Researcher: A phenylalanine flanked by leucines marks a hydrophobic site on DNA phosphorothioation-associated protein 4, from Pseudomonadota.

The target sequence is: MKMQNIRRLARHAEICELLARATHPHTGNSIFGTFRELACFAALLGFERDRKVVLDGPTELLVDARIFERNDQALDMLYLVGLAATRNRNILKNDDANSDRLVSEFERYVAGGLEILNEWLNDDPADENGDRAILSGLHRAGLLKAEPPAADVINRVVF

The starting minibinder, 64 residues long, is: FKGFTLADLPAMKRAGNLTPREAAEQIADAADPDAPADVVRGLMRSLARQFVRKDDPDGRYKPV

Backbone model:
């Protein structure tokens, strides 16, 4: 598969810089260590919250395909989001059309997740760094509760 | 073929047993058509818990 780069809307540049580049004054580290980590987090969040945003404006590079594809966990999320979104196992075929569609689905959920993160940041304007706003948002969204483990999924998957 | 669990995916991939595509194909072949979405939701919650650990002022853990 020749994977395309992961793009973002140009208007999401500032939040990506805040969350993946700006350093926290107390830790000296960024909230997300790489744009790849931010993209994966945003894509899963967008899917979880059923938020899918069309890339209908100027776009810019978010993650180089070669950087993305070297991480098996990132590739897992790419394939699984595409499979879940399309409900069509053909999305997994190793051809250019399905690969492009896979990336396109992922990008739209990344965009959706970035919108949600931005909303959470705006809900806590006193949080200049963003980490507390994201923690609060995850809590309000119920994403920190005990949930059915992957084992529940496996019980429904008969191999 | 024996079943696998989501907890087994990282170990199996480290051993070279399943590629990301192969793991997704097995989930796609599940009897339950909602299995892929349920796996994504589980992964989201796993990432959310890792975020909380990273926000721990005394703790340090590697991001995903």
């Amino acid at each position: 598969m020749k994977m395309q780069n992961i793009r973002r809307l140009a208007r999401h540049a500032e939040i990506c810089e805040l969350l993946a580049r700006a350093t926290h004054p107390h830790t000296g580290n960024s909230i997300f260590g790489t744009f790849r980590e931010l993209a994966c987090f945003a894509a899963l969040l967008g899917f979880e919250r059923d938020r899918k945003v069309v890339l209908d404006g100027p776009t810019e590079l978010l993650v180089d395909a070669r950087i993305f594809e070297r991480n098996d966990q990132a590739l897992d999320m790419l394939y699984l989001v595409g499979l879940a979104a399309t409900r069509n196992r053909n999305i997994l075929k190793n051809d250019d059309a399905n690969s492009d569609r896979l990336v396109s689905e992922f990008e739209r959920y990344v965009a959706g997740g970035l919108e949600i993160l931005n909303e959470w940041l705006n809900d806590d304007p006193a949080d200049e760094n963003g980490d507390r706003a994201i923690l609060s948002g995850l809590h309000r969204a119920g994403l920190l509760k005990a949930e059915p483990p992957a084992a529940d999924v496996i019980n429904r998957v008969v191999f | 073929f024996k079943g696998f669990t989501l907890a087994d995916l990282p170990a199996m991939k480290r051993a070279g047993n399943l590629t990301p595509r192969e793991a997704a194909e097995q989930i796609a072949d599940a009897a339950d058509p909602d299995a892929p979405a349920d796996v994504v939701r589980g992964l989201m919650r796993s990432l959310a818990r890792q975020f909380v650990r990273k926000d721990d002022p005394d703790g340090r853990y590697k991001p995903v």

How do they meet?

Modeller: Every structure and binding effect here is inferred by computation rather than measured. That phenylalanine, target F41, lies against the binder's third helix, while the second helix covers target Y79, L80 and L92.

Researcher: What does A37R do to the binder? That third-helix alanine rests on target F47.

Modeller: Predicted binding is about unchanged, so the start remains the current lead. The arginine still touches F47, and binder R41 gains a salt bridge to target E48 without evident benefit.

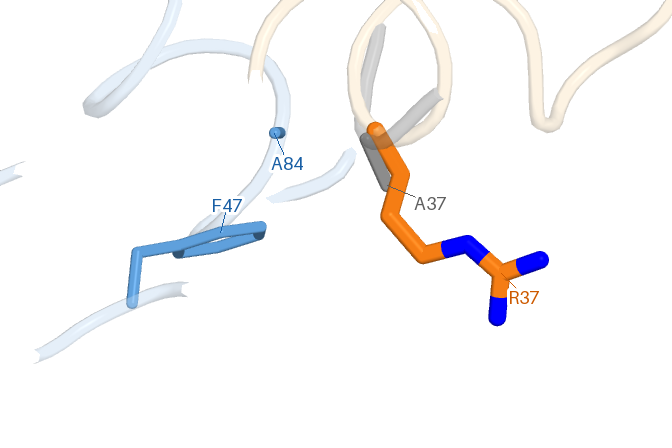
A37R beside target F47 and A84, with the old side chain gray, the new one orange and target residues blue. Throughout, dashed lines are the polar contacts of just the one model drawn; the text follows the consensus of the predictions, so the two can differ.

Researcher: And A48D, where the third helix meets target L138 and L143?

Modeller: It comes out behind in the prediction. The binder shifts, and the aspartate touches target L143 and L144 but leaves L138. Burying a charge among leucines is probably costly.

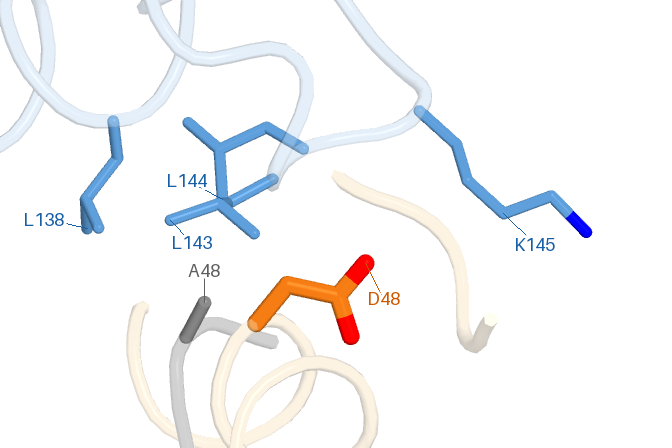
A48D with target L138, L143, L144 and K145.

Researcher: Binder D29, in the second helix, forms a salt bridge with target R89, and loop residue P33 grazes target R87. What about D29E/P33D?

Modeller: The pair is predicted to diminish binding greatly. No reliable placement emerges, so contacts cannot explain the loss or assign it to either swap.

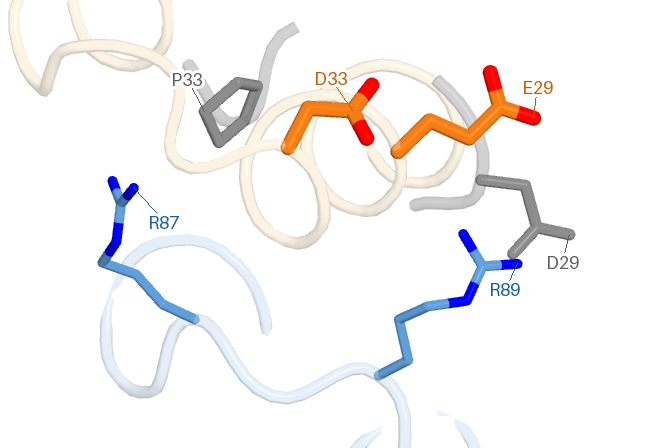
D29E/P33D with target R87 and R89.

Researcher: L6I/D32E changes a first-helix residue and a loop residue, neither in steady contact with the target. How does it fare?

Modeller: This variant comes out ahead in the prediction and becomes the current lead. Neither new side chain holds a steady contact, and binder K62 now sits near the similarly charged target K145. The contacts leave the gain unexplained.

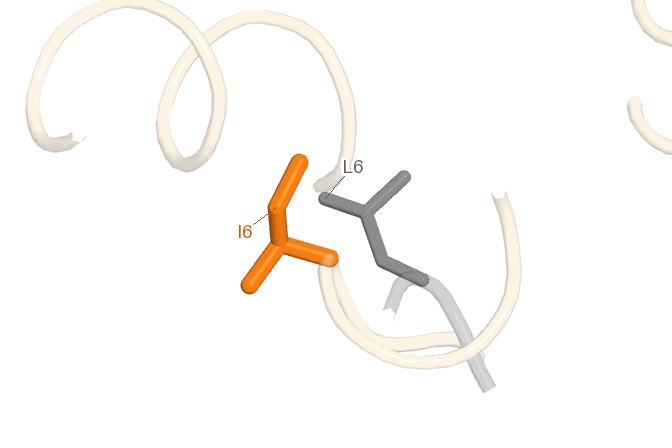
L6I, with the old binder laid onto the new pose and no target residue near enough to draw.

Researcher: What if A48L replaces that alanine against target L138 and L143?

Modeller: Predicted binding falls sharply. The binder adopts a different pose, with the leucine against target F41, L44, L45, E48 and L143. Together with A48D, this suggests the original spot has little room, even for a hydrophobic side chain.

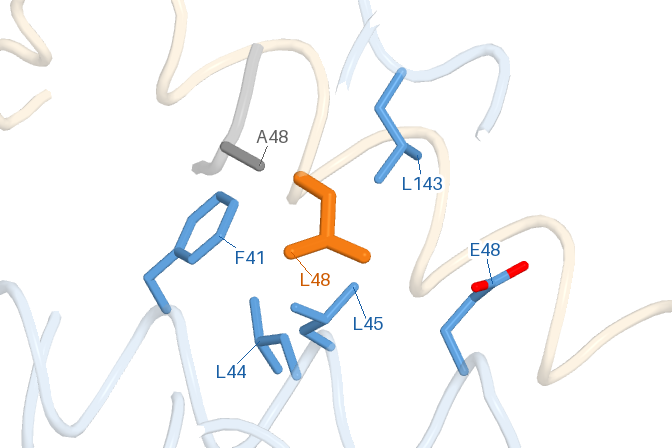
A48L with target F41, L44, L45, E48 and L143, the old binder laid onto the new pose.

Researcher: In the binder's tail loop, Y61 lies on target L135, H139 and L144. What does Y61H do?

Modeller: It lands far behind in the prediction, with no dependable pose. Histidine may suit that leucine-rich patch poorly, though there are no new contacts to check this against.

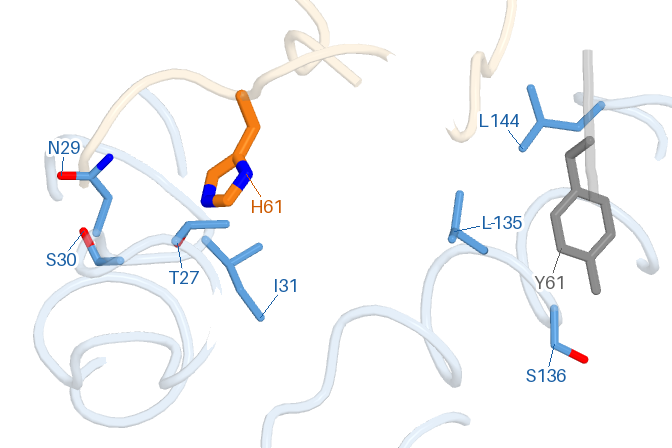
Y61H laid onto the earlier pose, with target residues including I31, L135, S136 and L144.

Researcher: Its neighbour K62 has a backbone hydrogen bond with target K145 and a salt bridge with E147. What about K62R?

Modeller: The prediction is essentially level, and the current lead stays. Arginine keeps both interactions and adds packing against E147, while binder V39 picks up target L80. Either positive side chain seems to serve.

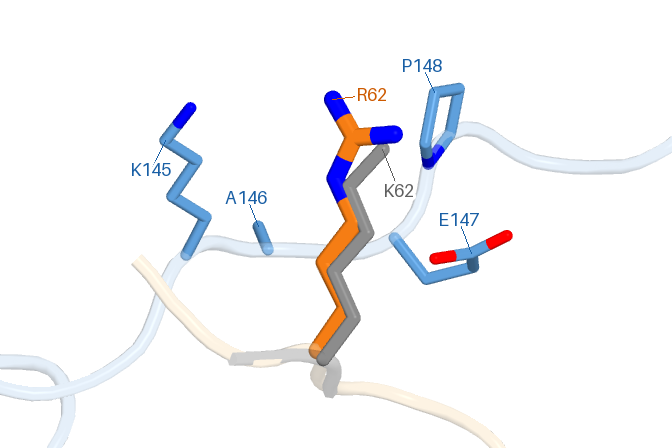
K62R with target K145, A146, E147 and P148.

Researcher: How about A37R/Y61L, changing the alanine on target F47 and the tyrosine on target L135, H139 and L144?

Modeller: That is predicted to diminish binding. The arginine keeps F47, but the leucine finds no stable partner, the pose shifts, and the tail loses its backbone bonds to target K145 and E147. Since A37R was neutral in the starting design, Y61L is the likelier cause.

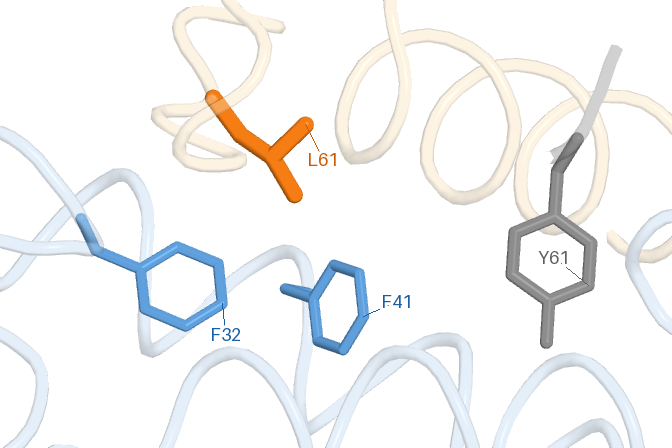
Y61L with target F32 and F41, the old binder laid onto the new pose.

Researcher: P10D/K62R alters a first-helix proline with no steady contact and the lysine beside target K145 and E147. What happens?

Modeller: The pair is predicted to boost binding, and both swaps join the current lead. The pose shifts, binder D10 approaches the likewise negative target D76, and R62 loses steady contact. Binder R45 gains target L143 and a hydrogen bond to the G142 backbone. K62R alone was neutral, which implicates P10D or the combination, though the aspartate's own contact explains no benefit.

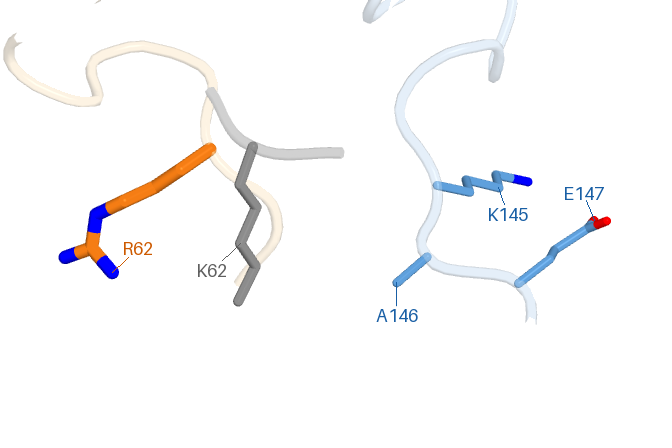
K62R beside target K145, A146 and E147.

Researcher: Second-helix A28 touches target L83, and third-helix F51 nestles among target I31, F32, F41, I134, L135 and L138. What does A28L/F51M do?

Modeller: Predicted binding hardly moves, so neither swap is kept. The leucine adds target R89, and methionine retains the pocket contacts except I134. A flexible hydrophobic chain may stand in for the ring, although the swaps could offset each other.

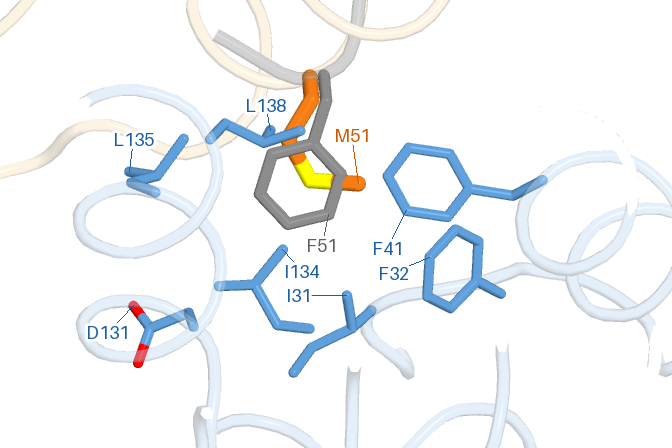
F51M with target I31, F32, F41, D131, I134, L135 and L138.

Researcher: And K13G/L47V? First-helix K13 forms a salt bridge with target D76, while third-helix L47 meets target F41, L44 and M77.

Modeller: The prediction puts it far behind. Glycine loses the bridge, valine no longer reaches M77, and the binder shifts, taking its L9 off D76. Lost charge pairing, thinner packing or a less stable helix could each contribute.

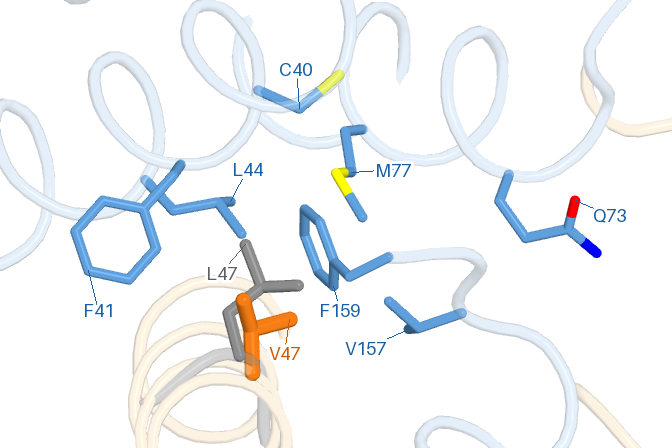
L47V with target residues including C40, F41, L44, Q73 and M77.

Researcher: G3V/A48L changes a loop glycine that brushes target P148, P149 and A150, plus the alanine on target L138 and L143. What is the result?

Modeller: A large drop in predicted binding, with no trustworthy placement. A48L was already damaging alone, so crowding there is plausible. The effect of G3V remains unknown.

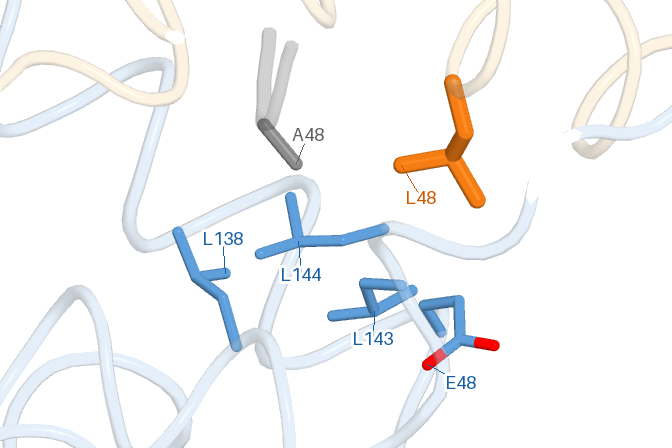
A48L laid onto the earlier pose, with target E48, L138, L143 and L144.

Researcher: First-helix L9 leans on target D76. Second-helix R21 touches target N94 and hydrogen-bonds to Y79 and the L92 backbone. What about L9A/R21L?

Modeller: It is predicted to diminish binding severely. Alanine loses D76, and leucine touches Y79 and L92 but cannot make those hydrogen bonds. Losing that polar anchor probably matters, although neither swap is tested alone.

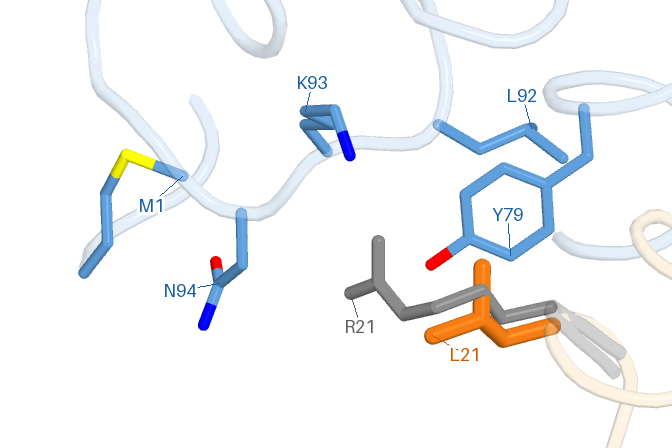
R21L with target M1, Y79, L92, K93 and N94.

Researcher: Third-helix R45 now contacts target G142 and L143, and the tail's Y61 covers target L135 and H139. How does R45E/Y61A fare?

Modeller: It comes out about even in the prediction and is not carried forward. The pose shifts, with glutamate just skimming target L143 and alanine target N155. So the tyrosine is dispensable in this setting, and lost ring contacts cannot fully explain the histidine and leucine results.

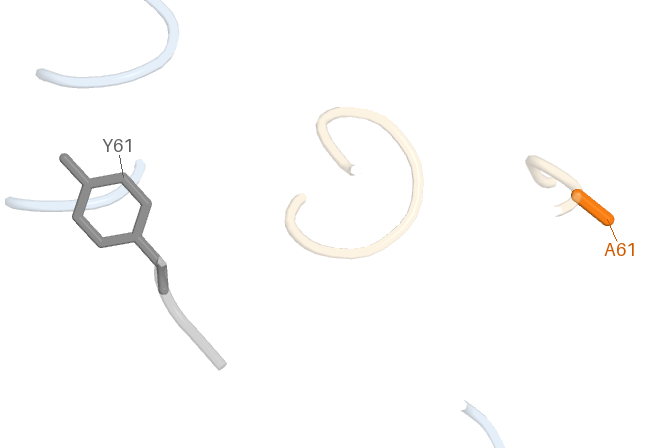
Y61A, with the old binder laid onto the new pose and no target residue close enough to show.

Researcher: What about A24L/V39Y? Second-helix A24 sits on target L92, and third-helix V39 on target L80.

Modeller: This variant falls far behind in the prediction. Leucine reaches target Y79, L80 and L92, while tyrosine only grazes L80. The binder shifts, its K13 and P20 losing packing against target D76. Extra bulk at either position may wedge it out of place.

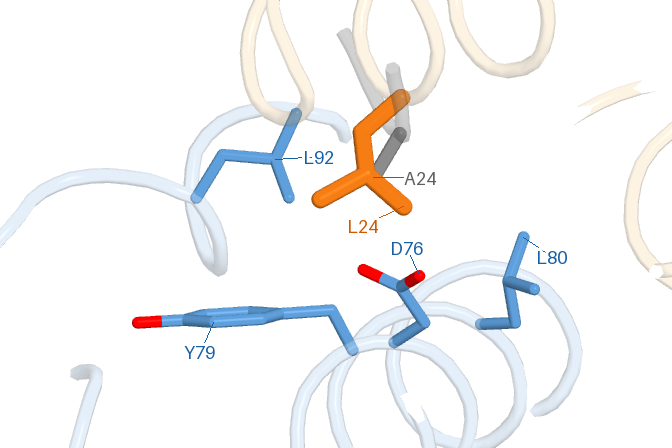
A24L with target D76, Y79, L80 and L92.

Researcher: At the end of the third helix, D55 lightly touches target I31 and L135. What does D55H do?

Modeller: It is predicted to boost binding and enters the current lead. Histidine rests against I31 and hydrogen-bonds to its backbone, taking over from binder K54. The tail regains its backbone bonds to target K145 and E147, though binder R45 lets go of G142 and L143. The closer fit probably helps, as may removing a negative charge near target D131.

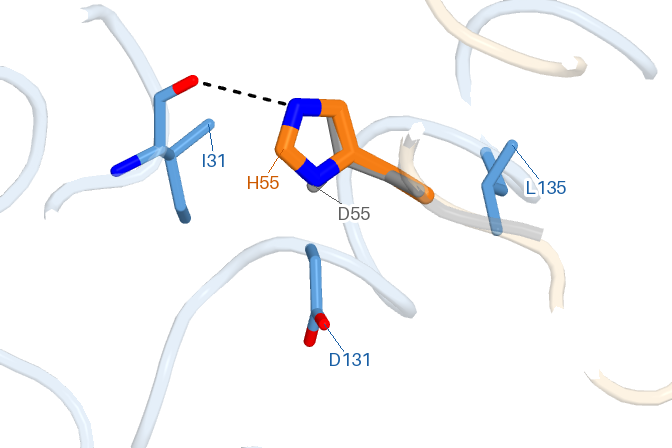
D55H with target I31, D131 and L135.

Researcher: And A28F/G59K, replacing the alanine on target L83 and a tail glycine that skims target E147?

Modeller: It comes out behind in the prediction. The ring spreads across target L83, R87, N88 and R89, while lysine has no lasting contact. Binder E25 gains a salt bridge to R89, but it and A24 leave target L92, and R21 loses packing on target N94. The ring may disturb the second helix's fit, though G59K could share responsibility.

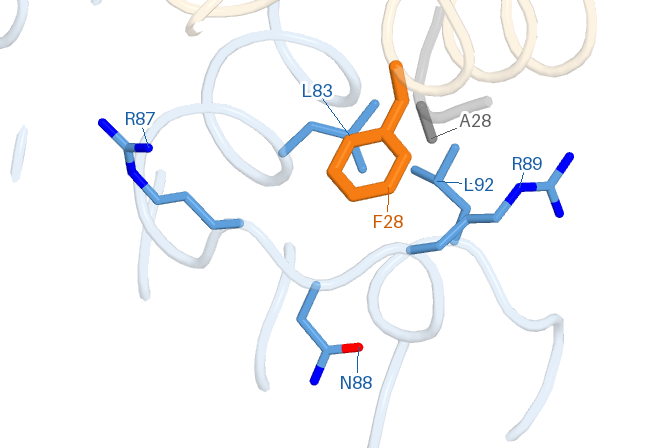
A28F with target L83, R87, N88, R89 and L92.

Researcher: Which design is best overall?

Modeller: The one carrying L6I/P10D/D32E/D55H/K62R, which comes out far ahead of the start in the prediction, with a confidently modelled interface.

Its sequence is: FKGFTIADLDAMKRAGNLTPREAAEQIADAAEPDAPADVVRGLMRSLARQFVRKHDPDGRYRPV

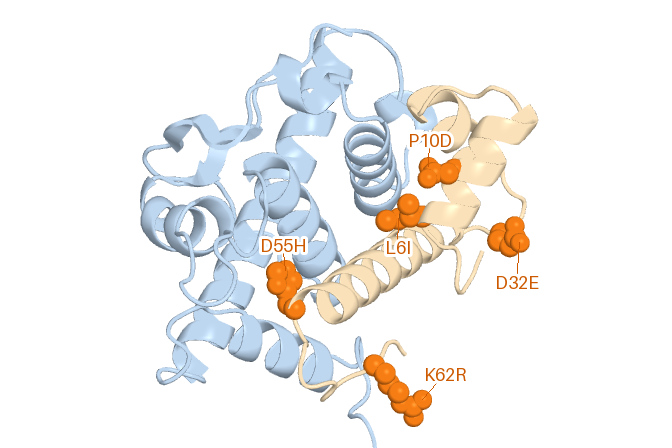
The whole final complex, with the target pale blue, the binder pale orange and side chains that differ from the start as orange spheres.

Researcher: What does this target want from a binder?

Modeller: The predictions favor a hydrophobic third helix, with binder V40, M44 and L47 covering the surface around target F41, L44 and L80. Binder position 51 suits a large hydrophobic side chain, phenylalanine or perhaps methionine, position 48 a small alanine, and position 55 a histidine that reaches the target's I31 backbone.

Around that core, they favor polar anchors: binder K13 against target D76, R21 against target Y79 and L92, and D29 against target R89, although those positions change only in paired swaps. The tail pairs with the target backbone at K145 and E147, and accepts lysine or arginine at binder position 62.

They disfavor aspartate or leucine at binder position 48, added bulk at 24 and 39 together, and possibly a ring at 28. At 61, histidine and probably leucine are best avoided, even though alanine is tolerated alongside R45E.